A nanobody against a bacterial GTP pyrophosphokinase

The surface this nanobody covers lies near the N-terminus of a bacterial GTP pyrophosphokinase and is formed by two helical stretches and the loop between them. All structures and outcomes here are computed rather than measured, with effects on binding read from models of the complex.

The target sequence is MLSKAIGIATNAFQGVIDAKGNPYIDHAMRVMSKMDTEEEKIIAVLHDVVEDTEMTLHELQEAGFSRTVLETIGMLTKKPDMKYFDYIEDIHSSELASKIKIAEIEDNQDIMRVRKMSFQTYTAAERVKKTLAILRDEGSGGKF

The starting nanobody is EVQLVESGGGLVQAGGSLRLSCVASGISSDIRSMAWYRQPPGNERDWVATIYYGETFYADSVKGRFTVSRDNAKNTLYLQMNSLEPEDTATYYCWDLSRNIWGQGTLVTVSS

Structure prediction before any mutation:
């Protein structure tokens, strides 16, 4: 299933770039590489496929991905009318979704340090700090 | 500027083998995150395989028949294609995932 997930993500992100002109698939692969289990890696590489491409959860279901994979990707896909911290609170209810989201945020922070990124606003930095505080504060009680 | 040039395509009989090469020029670091795609005549480009830092991933249609490898000293990515079928006929492209750079392609024709 992992090779299938990588193929789907690679095809779906073909021509998709971030704001800096870098291929989005590279971000997806980096987040995947931070995961431990195959299920986590599948979710990580697919985490933005529904949000950022024409791919649908129905198409992923037809590809044979598990209910846990589909539900977690659904949680990671922000709905247009959802307030940001309501979205983060939904993610926080799932240890699996939280792990993926933390790794995504950490990847973005790592890239900013490596590439000498332009000035960020104070408000953006506070949002990131608050998001991580929420997601990290509700550990799974000994699952680490 | 970074450029990717594929080679090794040609005409081969079904059941035969070919090795494609993708040579990267103008880069200062190793090739790490690369993919092979193919475009069958009259069809869209289709993912074939990915190499990511030392892990390899394959489409179901080529798994067990194709092998990706690299030679970092030569900045070259390889695609070893065995047990070729007529359905493998396509133009094969390499893609650098991190730099968003495509090669020009090399044609593989598999005759029955």
């Amino acid at each position: 299933m992992l090779s299938k997930a990588i193929g789907i993500a690679t095809n779906a992100f073909q021509g998709v770039i971030d704001a800096k002109g870098n291929p989005y698939i590279d971000h997806a692969m980096r987040v995947m590489s931070k995961m431990d289990t195959e299920e986590e890696k599948i979710i990580a590489v697919l985490h933005d496929v529904v949000e950022d491409t024409e791919m649908t959860l129905h198409e992923l279901q037809e590809a044979g991905f598990s209910r846990t994979v589909l539900e977690t990707i659904g949680m990671l896909t922000k709905k247009p009318d959802m307030k940001y911290f309501d979205y983060i609170e939904d993610i926080h209810s799932s240890e699996l979704a939280s792990k993926i989201k933390i790794a995504e945020i950490e990847d973005n922070q790592d890239i900013m340090r490596v590439r000498k990124m332009s000035f960020q606003t104070y408000t953006a930095a506070e949002r990131v700090k608050k998001t991580l505080a929420i997601l990290r504060d509700e550990g799974s009680g000994g699952k680490f | 500027e970074v450029q990717l040039v594929e080679s090794g395509g040609g005409l081969v009989q079904a059941g035969g083998s070919l090795r494609l090469s993708c040579v990267a020029s103008g880069i200062s670091s190793d090739i790490r995150s690369m993919a092979w795609y193919r475009q069958p005549p009259g069809n869209e480009r289709d993912w074939v395989a990915t190499i990511y830092y030392g892990e390899t991933f394959y489409a179901d249609s080529v798994k067990g028949r194709f092998t990706v490898s690299r030679d970092n000293a030569k900045n070259t990515l390889y695609l070893q294609m065995n047990s070729l079928e007529p359905e493998d006929t396509a133009t094969y492209y390499c893609w650098d995932l991190s730099r968003n750079i495509w090669g020009q392609g090399t044609l593989v024709t598999v005759s029955s």

Residues are numbered sequentially along each chain, not by an antibody scheme. At the start, the nanobody's framework residues Tyr37, Trp47 and Trp102 meet the target between Gly7 and Gln14. In CDR2, Phe57 lies on target Leu2, Ser3 and Ile6, while Tyr52 rests on Met29 and hydrogen-bonds to the backbone of Arg30. In CDR3, Trp95 and Leu97 touch target Ile25, and Asn100 touches Pro23. Every substitution is made in the nanobody, on the best design so far, called the reference.

Relative to the starting design, is the p.Leu97Phe variant predicted to be a tighter or a looser binder? Tighter. Leucine at this CDR3 position touches only target Ile25, whereas phenylalanine reaches both Ile25 and Met29, and the nanobody's Trp95 gains contact with target Gln14. The broader ring probably covers the two hydrophobic side chains more fully. This design becomes the reference.

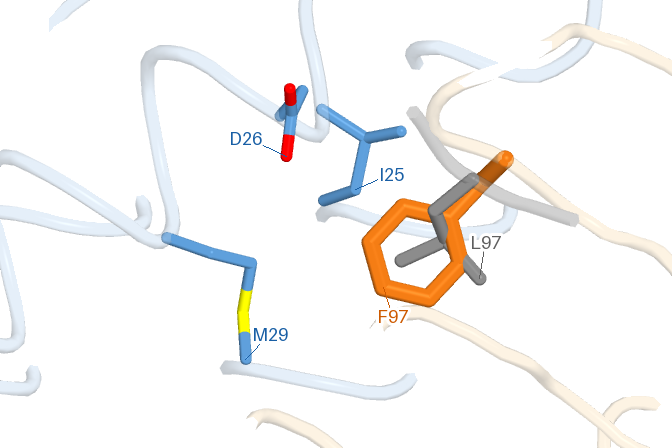
The p.Leu97Phe site with target Ile25, Asp26 and Met29; in the close-ups, the old side chain is gray, the new one orange and the target's residues blue. In every panel, a dashed line is a polar contact in that particular model; the description keeps to bonds found in a majority of the models.

What is the net effect on binding when p.Tyr53Arg is added? A predicted net gain. The CDR2 tyrosine has no lasting contact with the target, but arginine hydrogen-bonds to target Ser33, plausibly because its long, flexible side chain can carry a donor that far. Elsewhere, the nanobody's Phe97 adds contact with target Asp26, while Trp95 leaves target Thr10 and Gln14. Arg53 is carried forward.

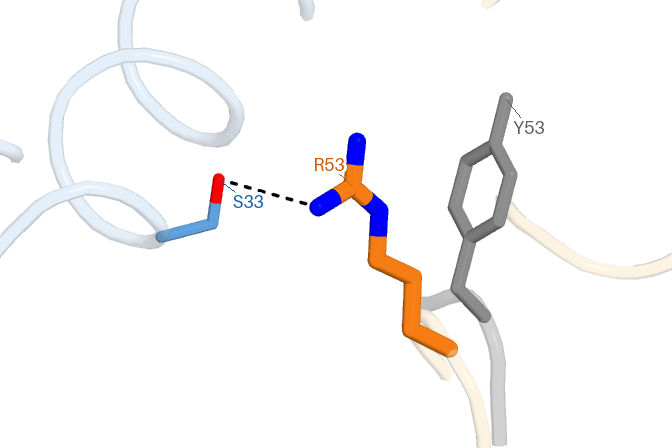
The p.Tyr53Arg site with target Ser33.

Does the p.Asn100Leu variant gain or lose affinity compared with the reference? It is predicted to lose a great deal. Asn100, in CDR3, rests against target Pro23, and with leucine there the complex cannot be modelled reliably. A hydrophobic side chain might seem a good partner for proline, but asparagine's polarity or its influence on loop shape may matter more. Asn100 stays.

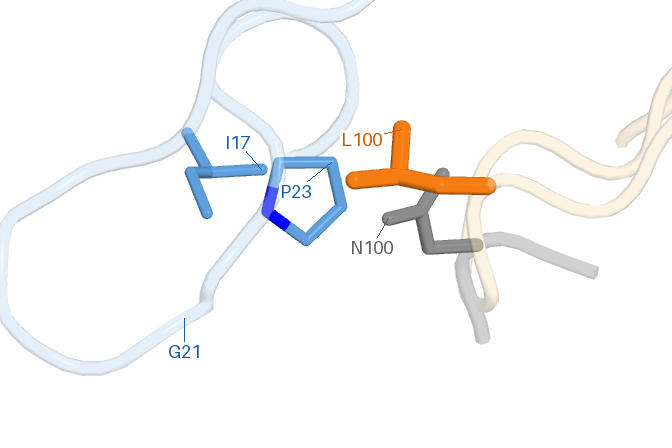
The p.Asn100Leu site with target Ile17, Gly21 and Pro23.

Does p.Tyr52Gln improve or worsen binding? It worsens predicted binding severely. The CDR2 tyrosine lies against target Met29, whereas the glutamine variant finds no convincing placement on the target. A flexible amide is probably a poor replacement for the flat aromatic face that methionine tends to favor. The reference is unchanged.

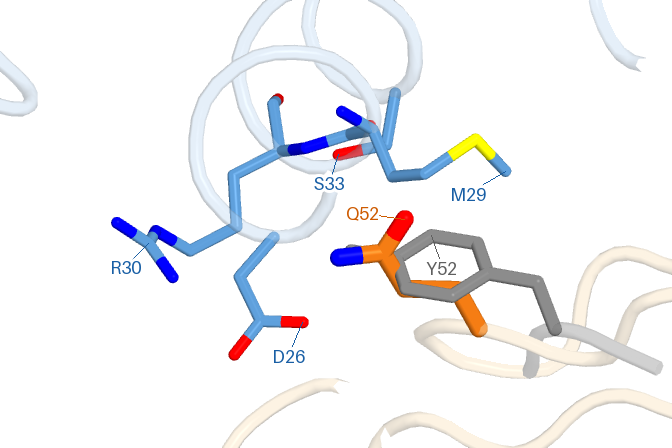
The p.Tyr52Gln site with target Asp26, Met29, Arg30 and Ser33.

Is the p.Asn100Val variant a tighter or a looser binder than the reference? Much looser, by prediction. Valine keeps the contact with target Pro23, while a hydrogen bond to target Asn11 passes from the nanobody's Tyr37 to its Asp46. These contacts do not explain so large a loss. With leucine also faring badly, the likely lesson is that this position does not suit a branched hydrophobic side chain. Asn100 is retained.

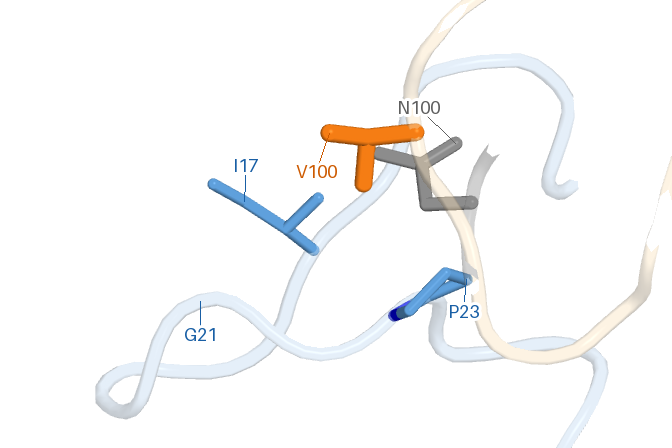
The p.Asn100Val site with target Ile17, Gly21 and Pro23.

What happens to binding when the reference is altered by p.Thr50Ile? The models give a large net loss. Thr50, in CDR2, only grazes target Ile6, Thr10 and Met29. Isoleucine presses on Thr10, but the nanobody's Trp47 loses that same residue and Asn100 loses target Pro23, although Asp46 gains a hydrogen bond to target Asn11. The extra bulk seems to displace useful neighbors, so threonine stays.

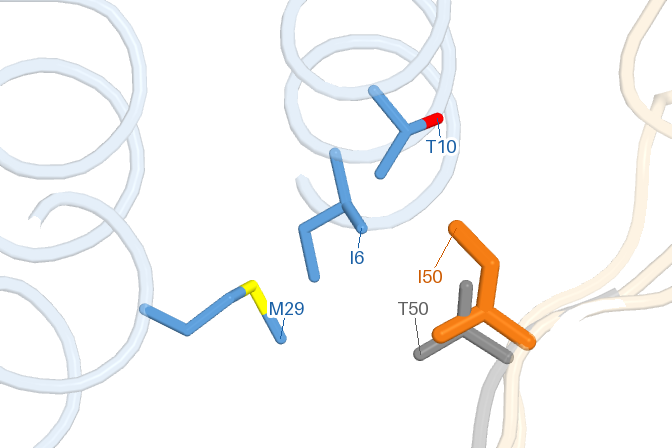
The p.Thr50Ile site with target Ile6, Thr10 and Met29.

Is affinity gained or lost with p.Tyr52Ile? Predicted affinity falls sharply. Tyrosine covers target Met29, but isoleucine yields no dependable model of the complex. Since glutamine also fares badly, neither a polar chain nor a branched hydrophobic one appears to stand in for the ring. The substitution is dropped.

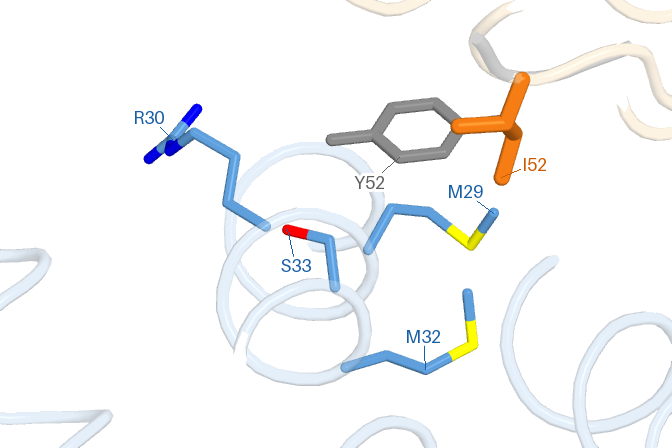
The p.Tyr52Ile variant laid onto the earlier design's pose, with target Met29, Arg30, Met32 and Ser33.

Is p.Tyr52Phe expected to improve or worsen binding? To improve it. Phenylalanine keeps tyrosine's contact with target Met29 and also lies against Arg30. Only the hydroxyl is removed, which suggests that the ring does the work and may settle more closely without a polar group to accommodate. Phe52 joins the reference.

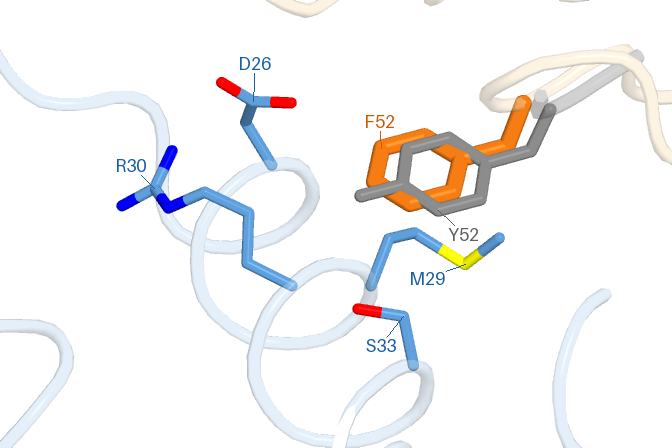
The p.Tyr52Phe site with target Asp26, Met29, Arg30 and Ser33.

Do p.Phe52Arg, p.Tyr58Trp and p.Asn100Ala together make a tighter or a looser binder? A far looser one is predicted. In the reference, Phe52 covers target Met29 and Arg30, Tyr58 in CDR2 brushes Ser3, and Asn100 meets Pro23. The variant has no trustworthy bound arrangement. Losing the ring and placing a positive charge near target Arg30 could both hurt, but the blame cannot be divided among the substitutions. None is kept.

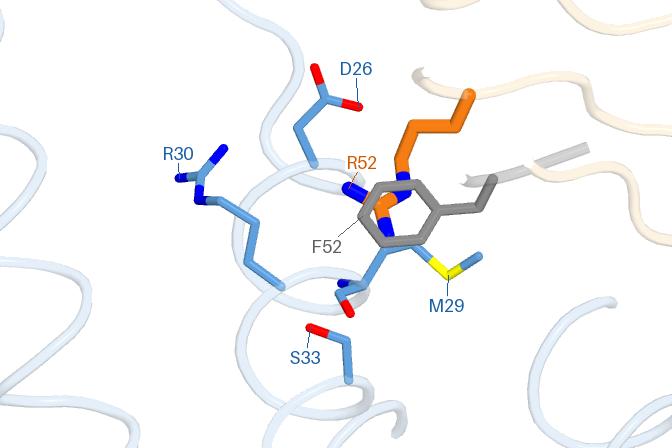
The p.Phe52Arg site with target Asp26, Met29, Arg30 and Ser33.

What is the net effect of p.Phe57Met on binding? A large predicted loss. The CDR2 phenylalanine sits on target Ile6, and with methionine the nanobody's position becomes uncertain. Methionine is hydrophobic too, so the rigidity and breadth of a ring are probably what this site needs. Phe57 remains.

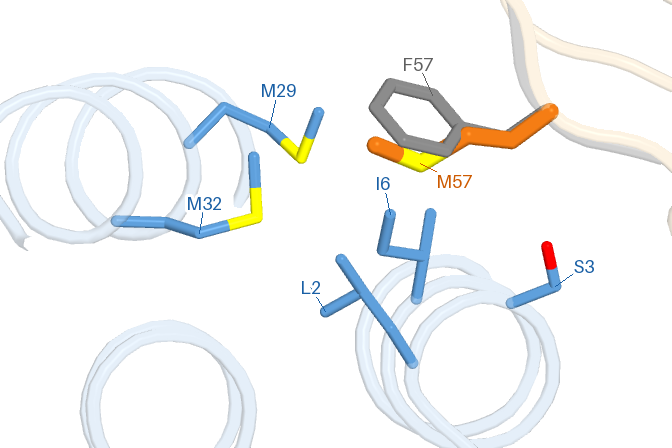
The p.Phe57Met variant laid onto the earlier design's pose, with target Leu2, Ser3, Ile6, Met29 and Met32.

Does a design combining p.Arg53Ser, p.Phe97Tyr and p.Ser98Met gain or lose affinity? It loses heavily in the prediction. Beforehand, Arg53 bonds to target Ser33, Phe97 covers Ile25, Asp26 and Met29, and Ser98 in CDR3 skims Pro23 and Asp26. Afterward, no reliable complex emerges. A shortened reach, an added hydroxyl or extra bulk could each contribute, and this design cannot separate them. The reference stands.

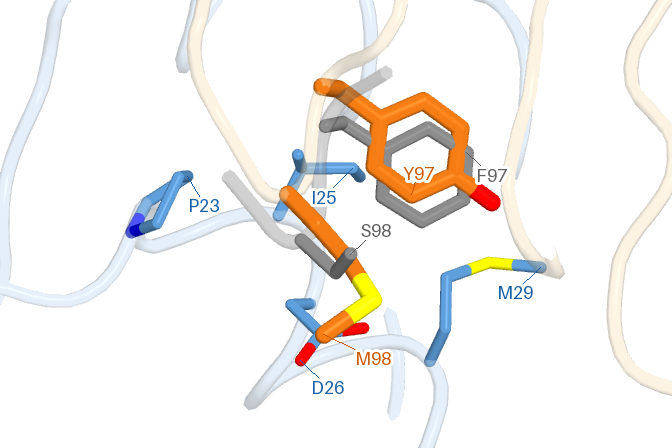
The p.Phe97Tyr and p.Ser98Met sites with target Pro23, Ile25, Asp26 and Met29.

Does p.Arg99Val improve or worsen binding? Neither; it looks neutral in the models. Arg99, in CDR3, makes no persistent target contact, and valine only brushes target Pro23. A side chain so little involved can apparently change in both size and charge at little cost. With no clear gain, arginine is kept.

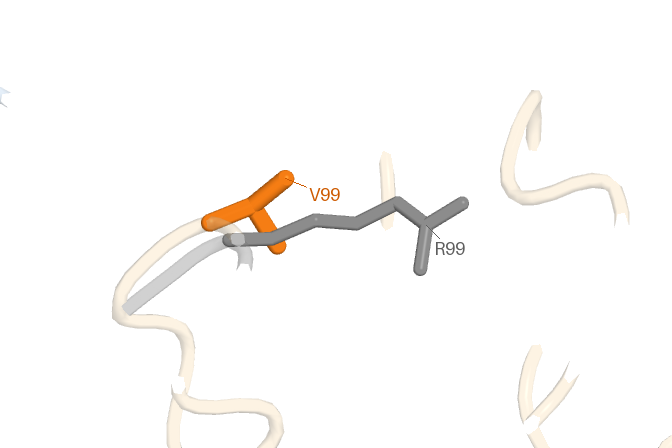
The p.Arg99Val site, with no target residue close enough to be drawn.

Relative to the reference, does the p.Phe57Tyr variant bind more tightly or more loosely? Neither; predicted affinity is about the same. Tyrosine keeps the contact with target Ile6 and extends to Met29 and Met32, while the nanobody's Arg53 comes against target Arg30. The added contacts bring no clear benefit, but the contrast with methionine supports a need for an aromatic ring. The reference keeps Phe57.

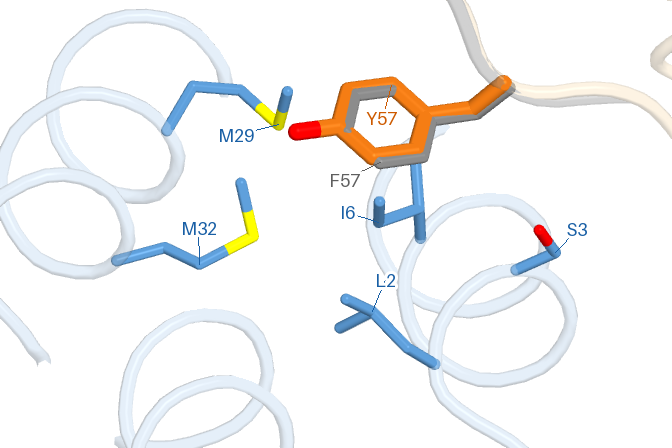
The p.Phe57Tyr site with target Leu2, Ser3, Ile6, Met29 and Met32.

What net change in binding follows from p.Ser98Arg? A large computed loss. Serine lightly touches target Pro23 and Asp26, whereas arginine lies against Asp26. Opposite charges might be expected to help, yet the model shows packing rather than a salt bridge. The contacts leave the loss unexplained, though there may be too little room for a long side chain. Ser98 stays.

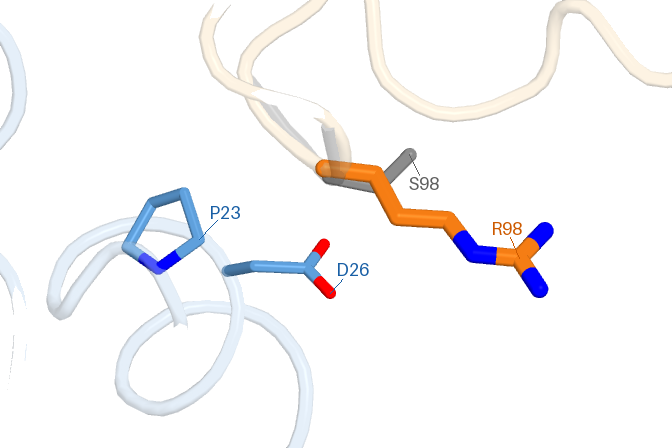
The p.Ser98Arg site with target Pro23 and Asp26.

Does the p.Ser98Asp variant gain or lose affinity? It is expected to lose much of it. In place of serine's light contacts, aspartate brings a negative charge close to target Asp26, and the nanobody's Arg53 loses its hydrogen bond to target Ser33. Repulsion is a plausible contributor, but since arginine also fares badly, the position seems to favor something small and uncharged. Serine is again retained.

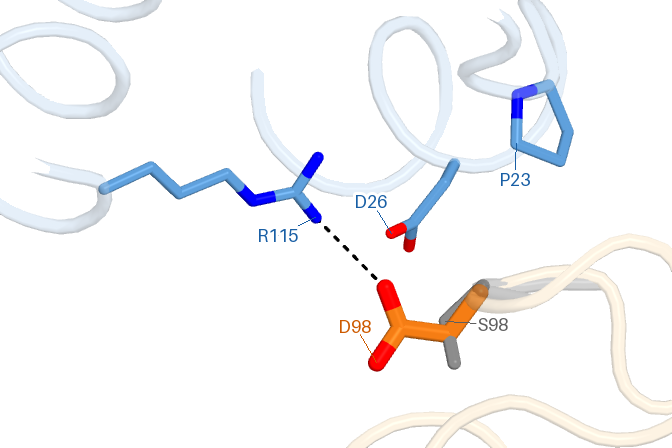
The p.Ser98Asp site with target Pro23, Asp26 and Arg115.

Does p.Phe97Ser improve or worsen binding to the target? It greatly worsens it, as modelled. The ring's coverage of target Ile25, Asp26 and Met29 gives way to a hydrogen bond with Asp26. The nanobody's own Ser33 now touches target Ile25 and makes a backbone hydrogen bond with Asp26, and its Tyr37 bonds to target Gln14, while Arg53 loses target Ser33. The new polar contacts apparently cannot repay the lost hydrophobic packing. Phe97 stays.

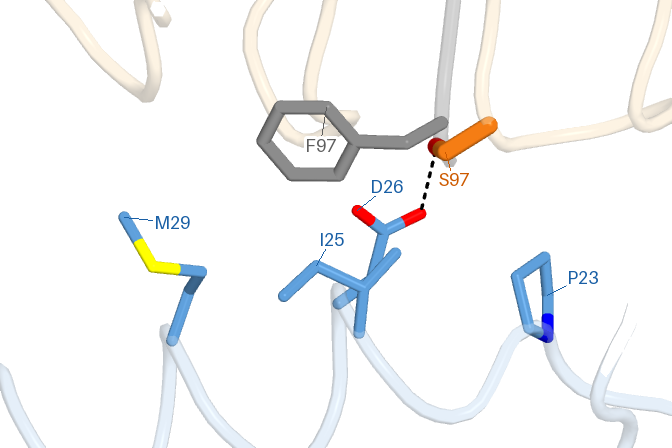
The p.Phe97Ser site with target Pro23, Ile25, Asp26 and Met29.

Is a design with p.Ser28Gly, p.Ser29Ala and p.Tyr58Val a tighter or a looser binder than the reference? Tighter, according to the prediction. The nanobody's CDR1 positions 28 and 29 have no stable target contact before or after, and Val58, like the tyrosine, only grazes target Ser3. The contacts do not account for the gain. An effect on loop shape is possible, but no single substitution can be credited. All are carried forward.

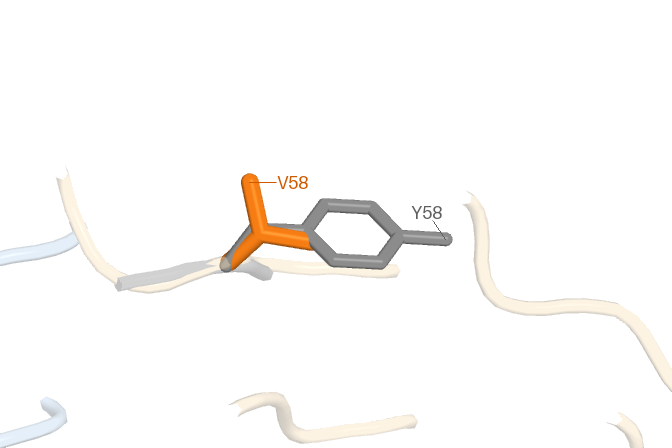
The p.Tyr58Val site, with no target residue close enough to be drawn.

That design is the best overall, with a confidently modelled interface and far better predicted binding than the start. It carries p.Ser28Gly, p.Ser29Ala, p.Tyr52Phe, p.Tyr53Arg, p.Tyr58Val and p.Leu97Phe.

Its sequence is EVQLVESGGGLVQAGGSLRLSCVASGIGADIRSMAWYRQPPGNERDWVATIFRGETFVADSVKGRFTVSRDNAKNTLYLQMNSLEPEDTATYYCWDFSRNIWGQGTLVTVSS

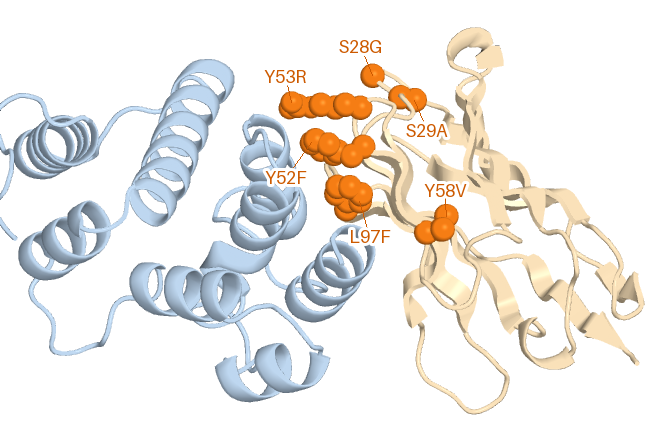
The whole final complex, with the target in pale blue, the nanobody in pale orange and the side chains that differ from the start as orange spheres.

Against this target, the predictions favor aromatic rings over the exposed hydrophobic side chains of the helices. The nanobody does best with phenylalanine at 97 on target Ile25, Asp26 and Met29, phenylalanine at 52 on Met29 and Arg30, and phenylalanine or tyrosine at 57 on Ile6. Its Tyr37, Trp47, Trp95 and Trp102, never varied here, cover target residues from Ser3 to Ile25, with hydrogen bonds from Tyr37 to target Asn11 and from the nanobody's Ser33 to target Asp26. Arginine is favored over tyrosine at 53, although its bond to target Ser33 is not evident in the final model.

Around these rings, the predictions favor modest polar side chains on the nanobody: threonine at 50, serine at 98 and asparagine at 100, while position 99 tolerates either arginine or valine. They argue against removing the rings at 52, 57 or 97, adding bulk at 50, placing either charge at 98 beside target Asp26, or putting a branched hydrophobic residue at 100 beside target Pro23.